The target was a DUF739 family protein from Gemella.

Target sequence: MKKIEFDYSKLKGRIKEKNLTLYEFSNLANIGRTALYAKLERNGEFTESEMFRICEVLDIPLKDVSSYFFTKVVR

Starting nanobody, numbered sequentially along the chain: QVQLQESGGGLVQAGGSLRLSCVASGRNVRIILTVWFRQAPGKERKFVAAILRTRTEYAESVKGRFTISRDNAKNTVHLQMNSLKPEDTAVYYCHSVFSALRESYWGKGTQVTVSS

Modelled complex:
């Protein structure tokens, strides 16, 4: 299957909204800094466990999870 | 191919109960997240309840009356609706994300009608 490209702009905006550096966020989310960069900037994917923890760290309502993690890039 | 199917809707008198189910079928279709929405005629879809792993969330209008739960063995999410009111009348949709596909899918909807 062709790999789907996701737009993580909303997620990156939420991290900034919470006054977190990427380094601080990586520690709170328990995702290595290199892996996090790859996910956010190089079309990586988040696991169920990672999404669960990110939603806790960033106070993301569950109704909005799809907009943060599953927004497809339109070409 | 992946399918989501809602069931359990129907006509019920005020004060009654219904149990909606959202069943995912297909290969590699483990549910990660399910959000229930409802849409009354001429209105926007409104959030009802959501579940991600053990975390649940509810719209204020349904807290204490509706309970969302997930049966991982059957790949099914349930919405137990108690103390139903006429304002709960709507088409109820499940919107689910699956682990293997990383895509979201909408069910076709199930009608819930609550008469006074």
């Amino acid at each position: 299957m062709k790999k789907i490209e996701f737009d993580y702009s909303k997620l990156k905006g939420r991290i900034k909204e919470k006054n977190l550096t990427l380094y601080e966020f990586s520690n709170l989310a328990n995702i290595g800094r290199t892996a996090l960069y790859a996910k956010l900037e190089r079309n990586g994917e988040f696991t169920e466990s990672e999404m669960f923890r990110i939603c806790e760290v960033l106070d993301i309502p569950l109704k909005d999870v799809s907009s943060y993690f599953f927004t497809k890039v339109v070409r | 191919q992946v399918q989501l199917q809602e069931s359990g809707g129907g006509l019920v008198q005020a004060g009654g109960s219904l149990r909606l189910s959202c069943v995912a079928s297909g290969r590699n279709v483990r549910i990660i997240l399910t959000v229930w929405f409802r849409q009354a005629p001429g209105k926007e879809r409104k959030f009802v309840a959501a579940i991600l792993r053990t975390r649940t969330e509810y719209a204020e209008s349904v807290k204490g009356r509706f309970t969302i739960s997930r049966d991982n063995a059957k790949n099914t999410v349930h919405l137990q609706m108690n103390s139903l009111k006429p304002e709960d009348t709507a088409v109820y949709y499940c919107h689910s994300v699956f682990s293997a596909l990383r895509e979201s899918y909408w069910g076709k909807g199930t009608q819930v009608t609550v008469s006074s």

All structures and binding outcomes here were predicted, with no experimental measurements behind them.

The first mutant, L33F in CDR1, was about as likely to bind as the start, by the model. Leucine had touched target V65, and phenylalanine reached target L62 as well. Binder L52 and R53 picked up target M51 and S49, while binder V35 lost target K63. These shifts brought no net benefit, so the start remained the working design.

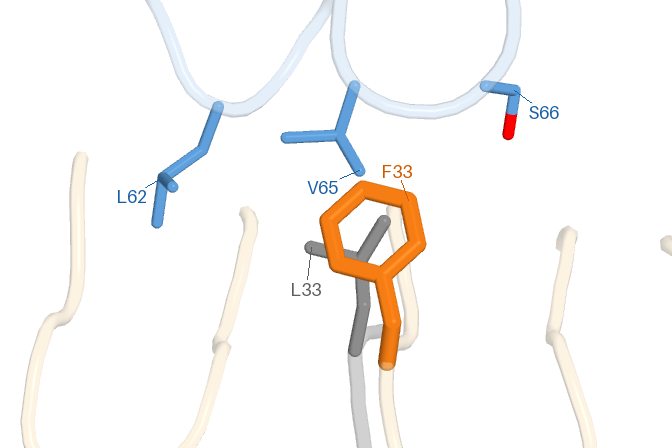
L33F beside target L62, V65 and S66, with the old side chain gray, the new one orange and target residues blue. In every panel, a dashed line is a polar contact in that particular model; the text counts only contacts that most of the models share.

V35T with L52V had a strongly negative predicted effect. Binder V35 had rested against target K63, and L52 in CDR2 against target F52 and L62, but the mutant could not be placed reliably. A shorter side chain at 52 may have covered that hydrophobic patch poorly, though either edit could have been responsible.

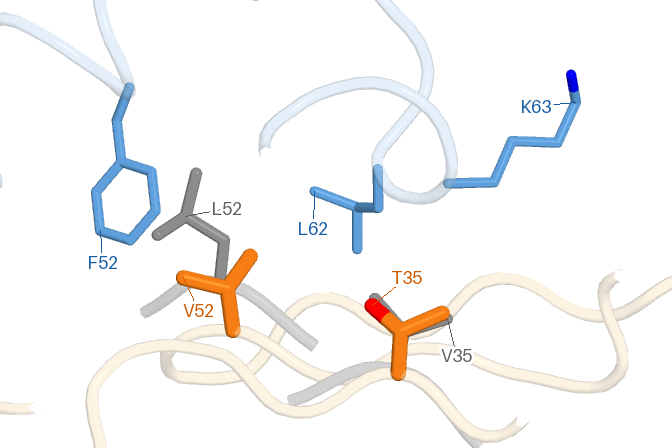
L52V and V35T with target F52, L62 and K63.

Pairing I51K with R102K left the predicted chance of binding essentially unchanged, and neither was kept. Position 51 only grazed target L62 either way. In CDR3, R102 had packed against target F6 and F70 and hydrogen-bonded to the target F46 backbone, whereas lysine lay against target F6 and E45. Another long, positive side chain apparently served about as well.

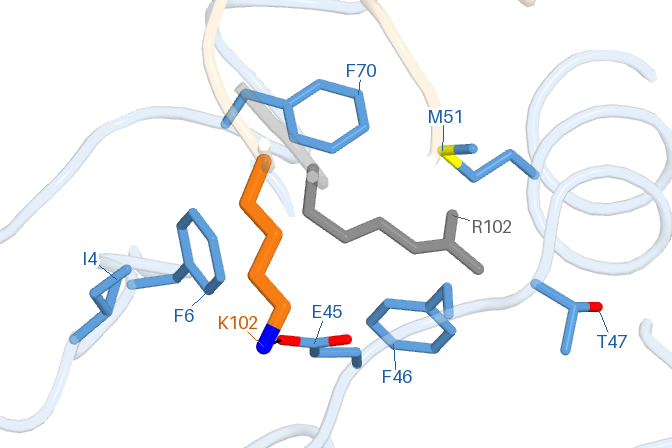
R102K among target F6, E45, F46 and F70.

S104Q made the nanobody more likely to bind, by the model. Serine had made no stable contact from this CDR3 position. Glutamine packed against target S66 and F70 and hydrogen-bonded to the F70 backbone, probably because its extra length brought it within reach of the surface. This mutant became the working design.

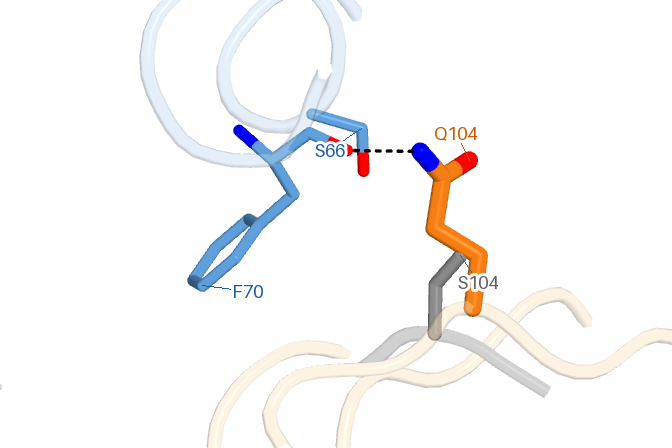
S104Q next to target S66 and F70.

For R30N plus R102T, the predicted effect was negative. Binder R30 in CDR1 had brushed target E48, and asparagine found no lasting partner. Threonine at 102 kept target F6 but lost target F70 and the backbone bond to F46. Lysine had given up those same contacts without penalty, so lost length or positive charge, at either edited position, seemed the likelier cause.

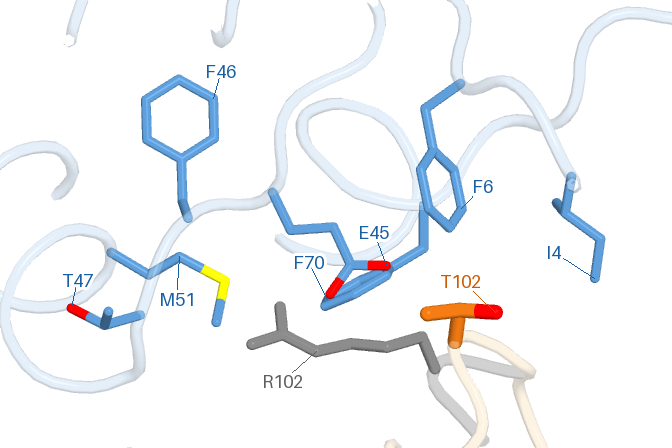
R102T with target F6, E45, F46 and F70.

A50S in CDR2 lowered the modelled likelihood of binding. Alanine and serine both touched target L62, so the contacts alone did not explain it. Plausibly, the hydroxyl paid a price for leaving water to sit against a leucine side chain, which offers no hydrogen bond in return.

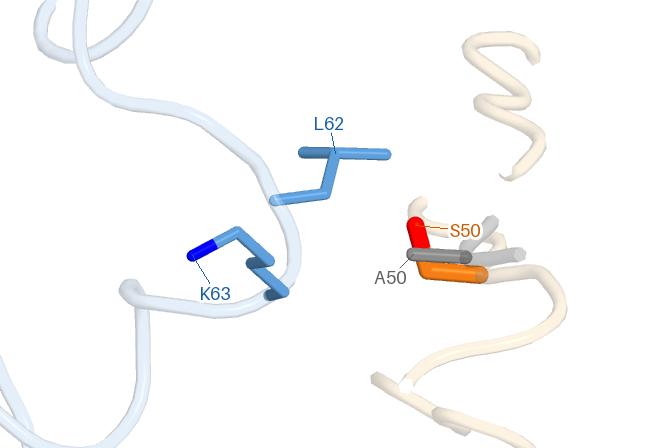
A50S near target L62 and K63.

The mutant carrying A50L, L52M and Q104N was far less likely to bind, by the model, and had no dependable docking position. Binder A50 and L52 had both met target L62, while Q104 had reached target S66 and F70. Leucine may have crowded position 50, or asparagine fallen short at 104, but the edits could not be separated.

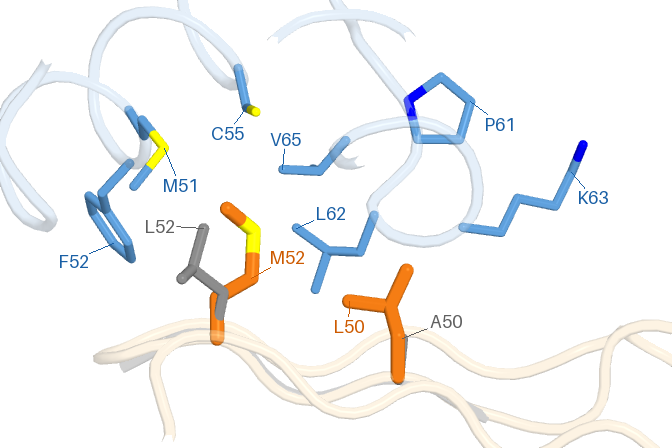
L52M and A50L laid onto the working design's pose, near target F52, L62 and K63.

I32K in CDR1 came out negative in the prediction. Lysine lay against target E48 as isoleucine had, without forming a salt bridge. Binder R102 gained a hydrogen bond to the target N43 backbone, but binder E103 and Q104 lost their packing against target K72 and F70. Despite the nearby acid, this spot seemed to suit a branched hydrophobic residue better than a charge.

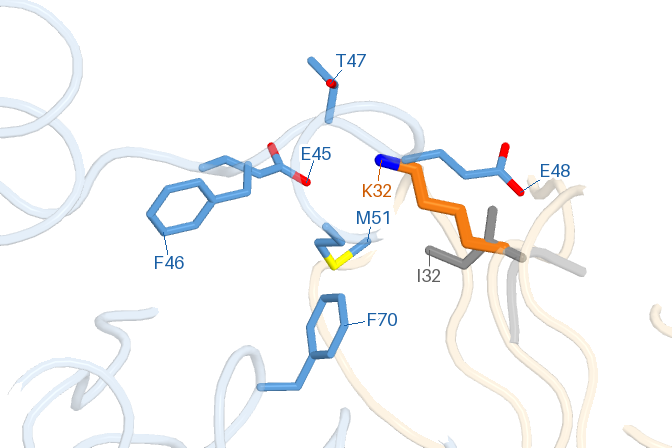
I32K amid target E45, E48, M51 and F70.

Combining L52I and R55E had a large negative predicted effect, and no trustworthy complex emerged. Binder L52 had contacted target L62, while R55 had lain across target F52 and L62 and hydrogen-bonded to the target I60 backbone. Glutamate's side chain could not donate such a bond and might have been repelled by target E56, although isoleucine's different branching could also have contributed.

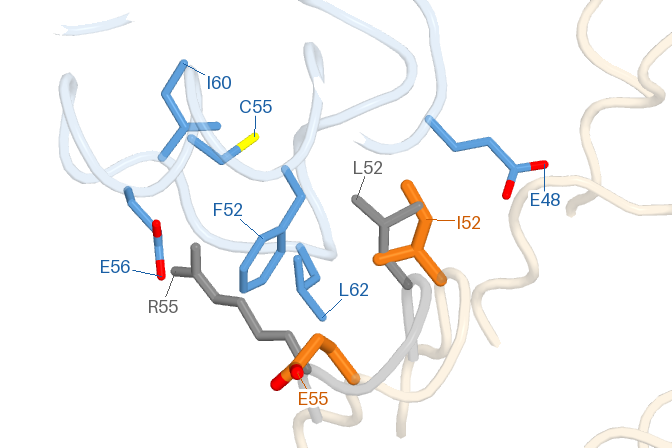
R55E and L52I with target F52, E56, I60 and L62.

With R55D alone, binding was less likely, by the model. Aspartate retained target F52 but lost target L62 and the I60 backbone bond. Binder R53 also let go of target S49 and F52, and framework R70 lost its salt bridge to target E48. New hydrogen bonds from binder E57 to the target K63 backbone and from binder H95 to target S66 did not compensate, suggesting that arginine's reach or charge mattered here.

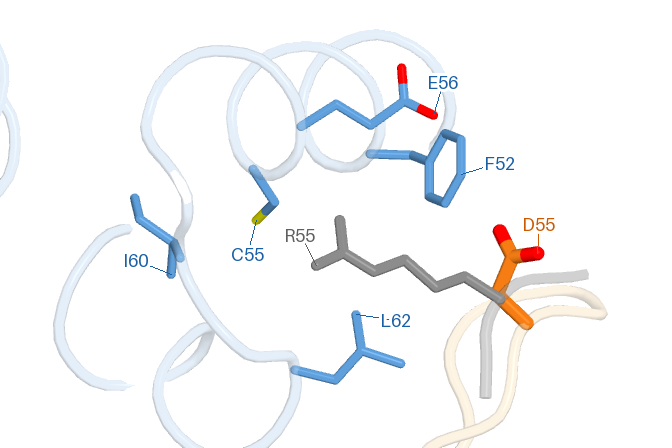
R55D beside target F52, E56, I60 and L62.

R30Y, I32H and A50V together made binding much less likely, by the model, which could not settle on a bound arrangement. Binder I32 had rested on target E48, with R30 just brushing it, and binder A50 had met target L62. Histidine may have been too polar at 32, or valine too bulky at 50, but none of the three edits could be singled out.

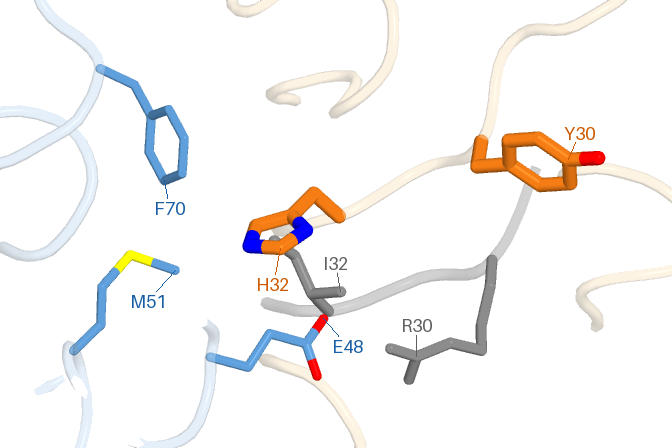
I32H and R30Y near target E48, M51 and F70.

H95T in CDR3 was neutral in the prediction and was not carried forward. Histidine had only skimmed target S66, and threonine made no stable contact. Binder I32 gained target M51, while Q104 lost both its packing and its hydrogen bond with target F70. Perhaps these changes offset each other, or the F70 contacts were only part of glutamine's value.

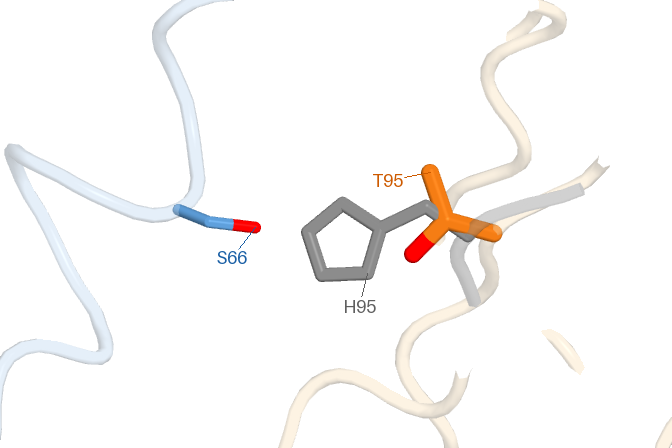
H95T next to target S66.

R53Y with L101W made little predicted difference, so the working design stood. At CDR2 position 53, tyrosine kept target E48 and F52 and traded S49 for M51. In CDR3, L101 had only grazed target I4, whereas tryptophan packed against target M1 and I4, and its backbone hydrogen-bonded to target K72. Binder I32, L33 and L52 also found new partners. The gains may have been cancelled as binder I32 left target E48, binder R55 left target L62, and framework R70 lost its salt bridge.

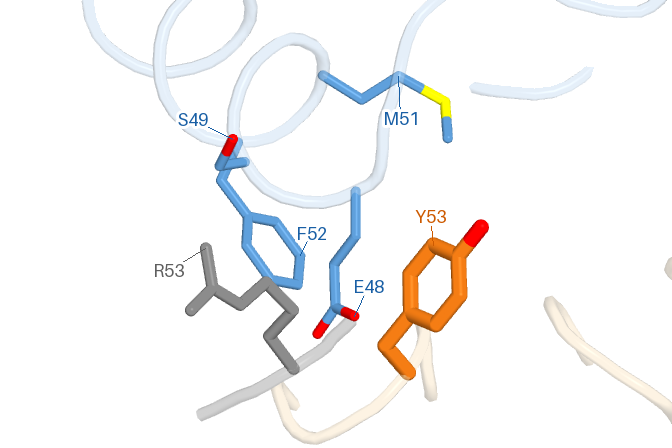
R53Y among target E48, S49, M51 and F52.

For L52F and T56S in CDR2, the predicted effect was positive, and both joined the working design. Leucine had been touching only target L62, while phenylalanine spanned target E48, M51, F52 and L62. Binder R53 took over the salt bridge to target E48 from framework R70 but released target S49, and binder E103 lost target K72. Position 56 stayed at the fringe of target L62. Fuller coverage of the hydrophobic patch by the ring seemed the likeliest explanation, though neither edit was tested alone.

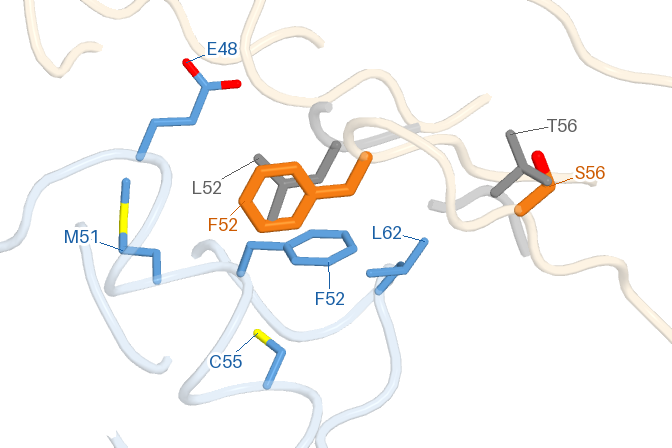
L52F and T56S with target E48, M51, F52 and L62.

The mutant with L33P, F52Y and R55S was far less likely to bind, by the model, and gave no reliable complex. Binder L33 had touched target V65, binder F52 had covered the patch around target M51 and L62, and binder R55 had bonded to the target I60 backbone. Proline could have distorted CDR1, tyrosine could have buried a hydroxyl, and serine lacked arginine's reach, but their separate shares were unknown.

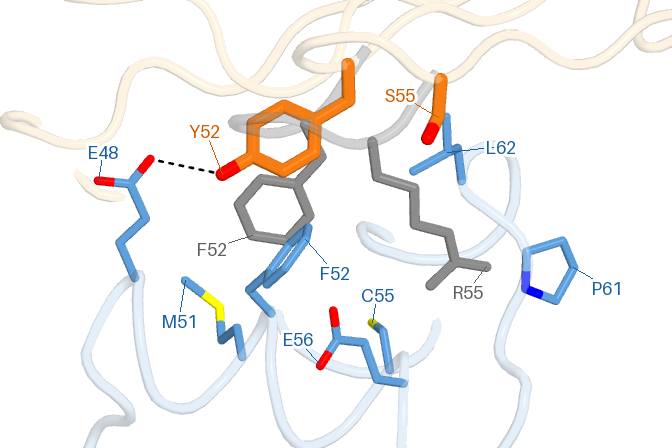
F52Y and R55S beside target M51, F52, E56 and L62.

N28H, L33F and E103L had a positive predicted effect, and all three were kept. Position 28 in CDR1 made no lasting contact either way. Phenylalanine at 33 held target V65 and added S66 and F70. In CDR3, E103 had only skimmed target I4, while leucine packed against target I4 and K72. Binder I32 also gained target M51, and binder H95 hydrogen-bonded to target S66. Broader hydrophobic contact probably helped. Since L33F alone had been neutral in the starting design, the gain may have come from its companions or depended on the changed background.

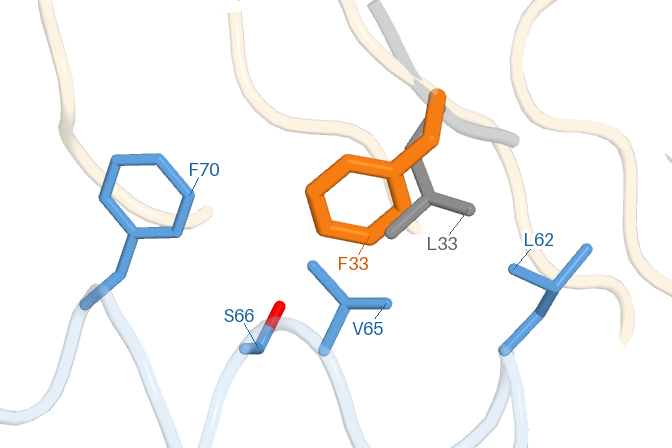
L33F with target L62, V65, S66 and F70.

That mutant was the best overall and was far more likely to bind than the start, by the model, with a confidently predicted interface. It carried N28H, L33F, L52F, T56S, E103L and S104Q.

Final sequence: QVQLQESGGGLVQAGGSLRLSCVASGRHVRIIFTVWFRQAPGKERKFVAAIFRTRSEYAESVKGRFTISRDNAKNTVHLQMNSLKPEDTAVYYCHSVFSALRLQYWGKGTQVTVSS

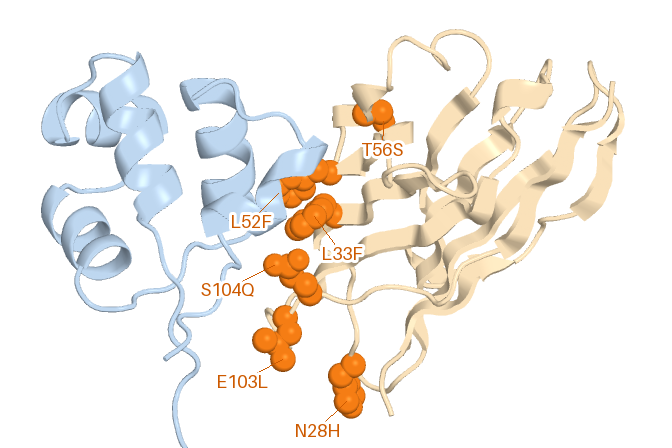
The whole final complex, with the target pale blue, the binder pale orange and side chains that differ from the start as orange spheres.

The predictions favored broad hydrophobic coverage of this target, anchored by hydrogen bonds to its backbone. In CDR2, that meant phenylalanine at 52 across target M51, F52 and L62, a small nonpolar alanine at 50, and arginine at 55 reaching the target I60 backbone. In CDR1, they favored isoleucine at 32 and accommodated phenylalanine at 33 against target V65 and F70. In CDR3, they favored a long positive residue at 102 near target F6, leucine at 103 against target I4 and K72, and glutamine at 104 reaching target S66 and F70. Support for the choices at 33, 52, 102 and 103 came from combined edits and was less certain.

Single edits argued against lysine at binder position 32, serine at 50 and aspartate at 55. Combined edits also cast suspicion on larger residues at 50, valine, isoleucine, methionine or tyrosine at 52, proline at 33, and a short neutral side chain at 102.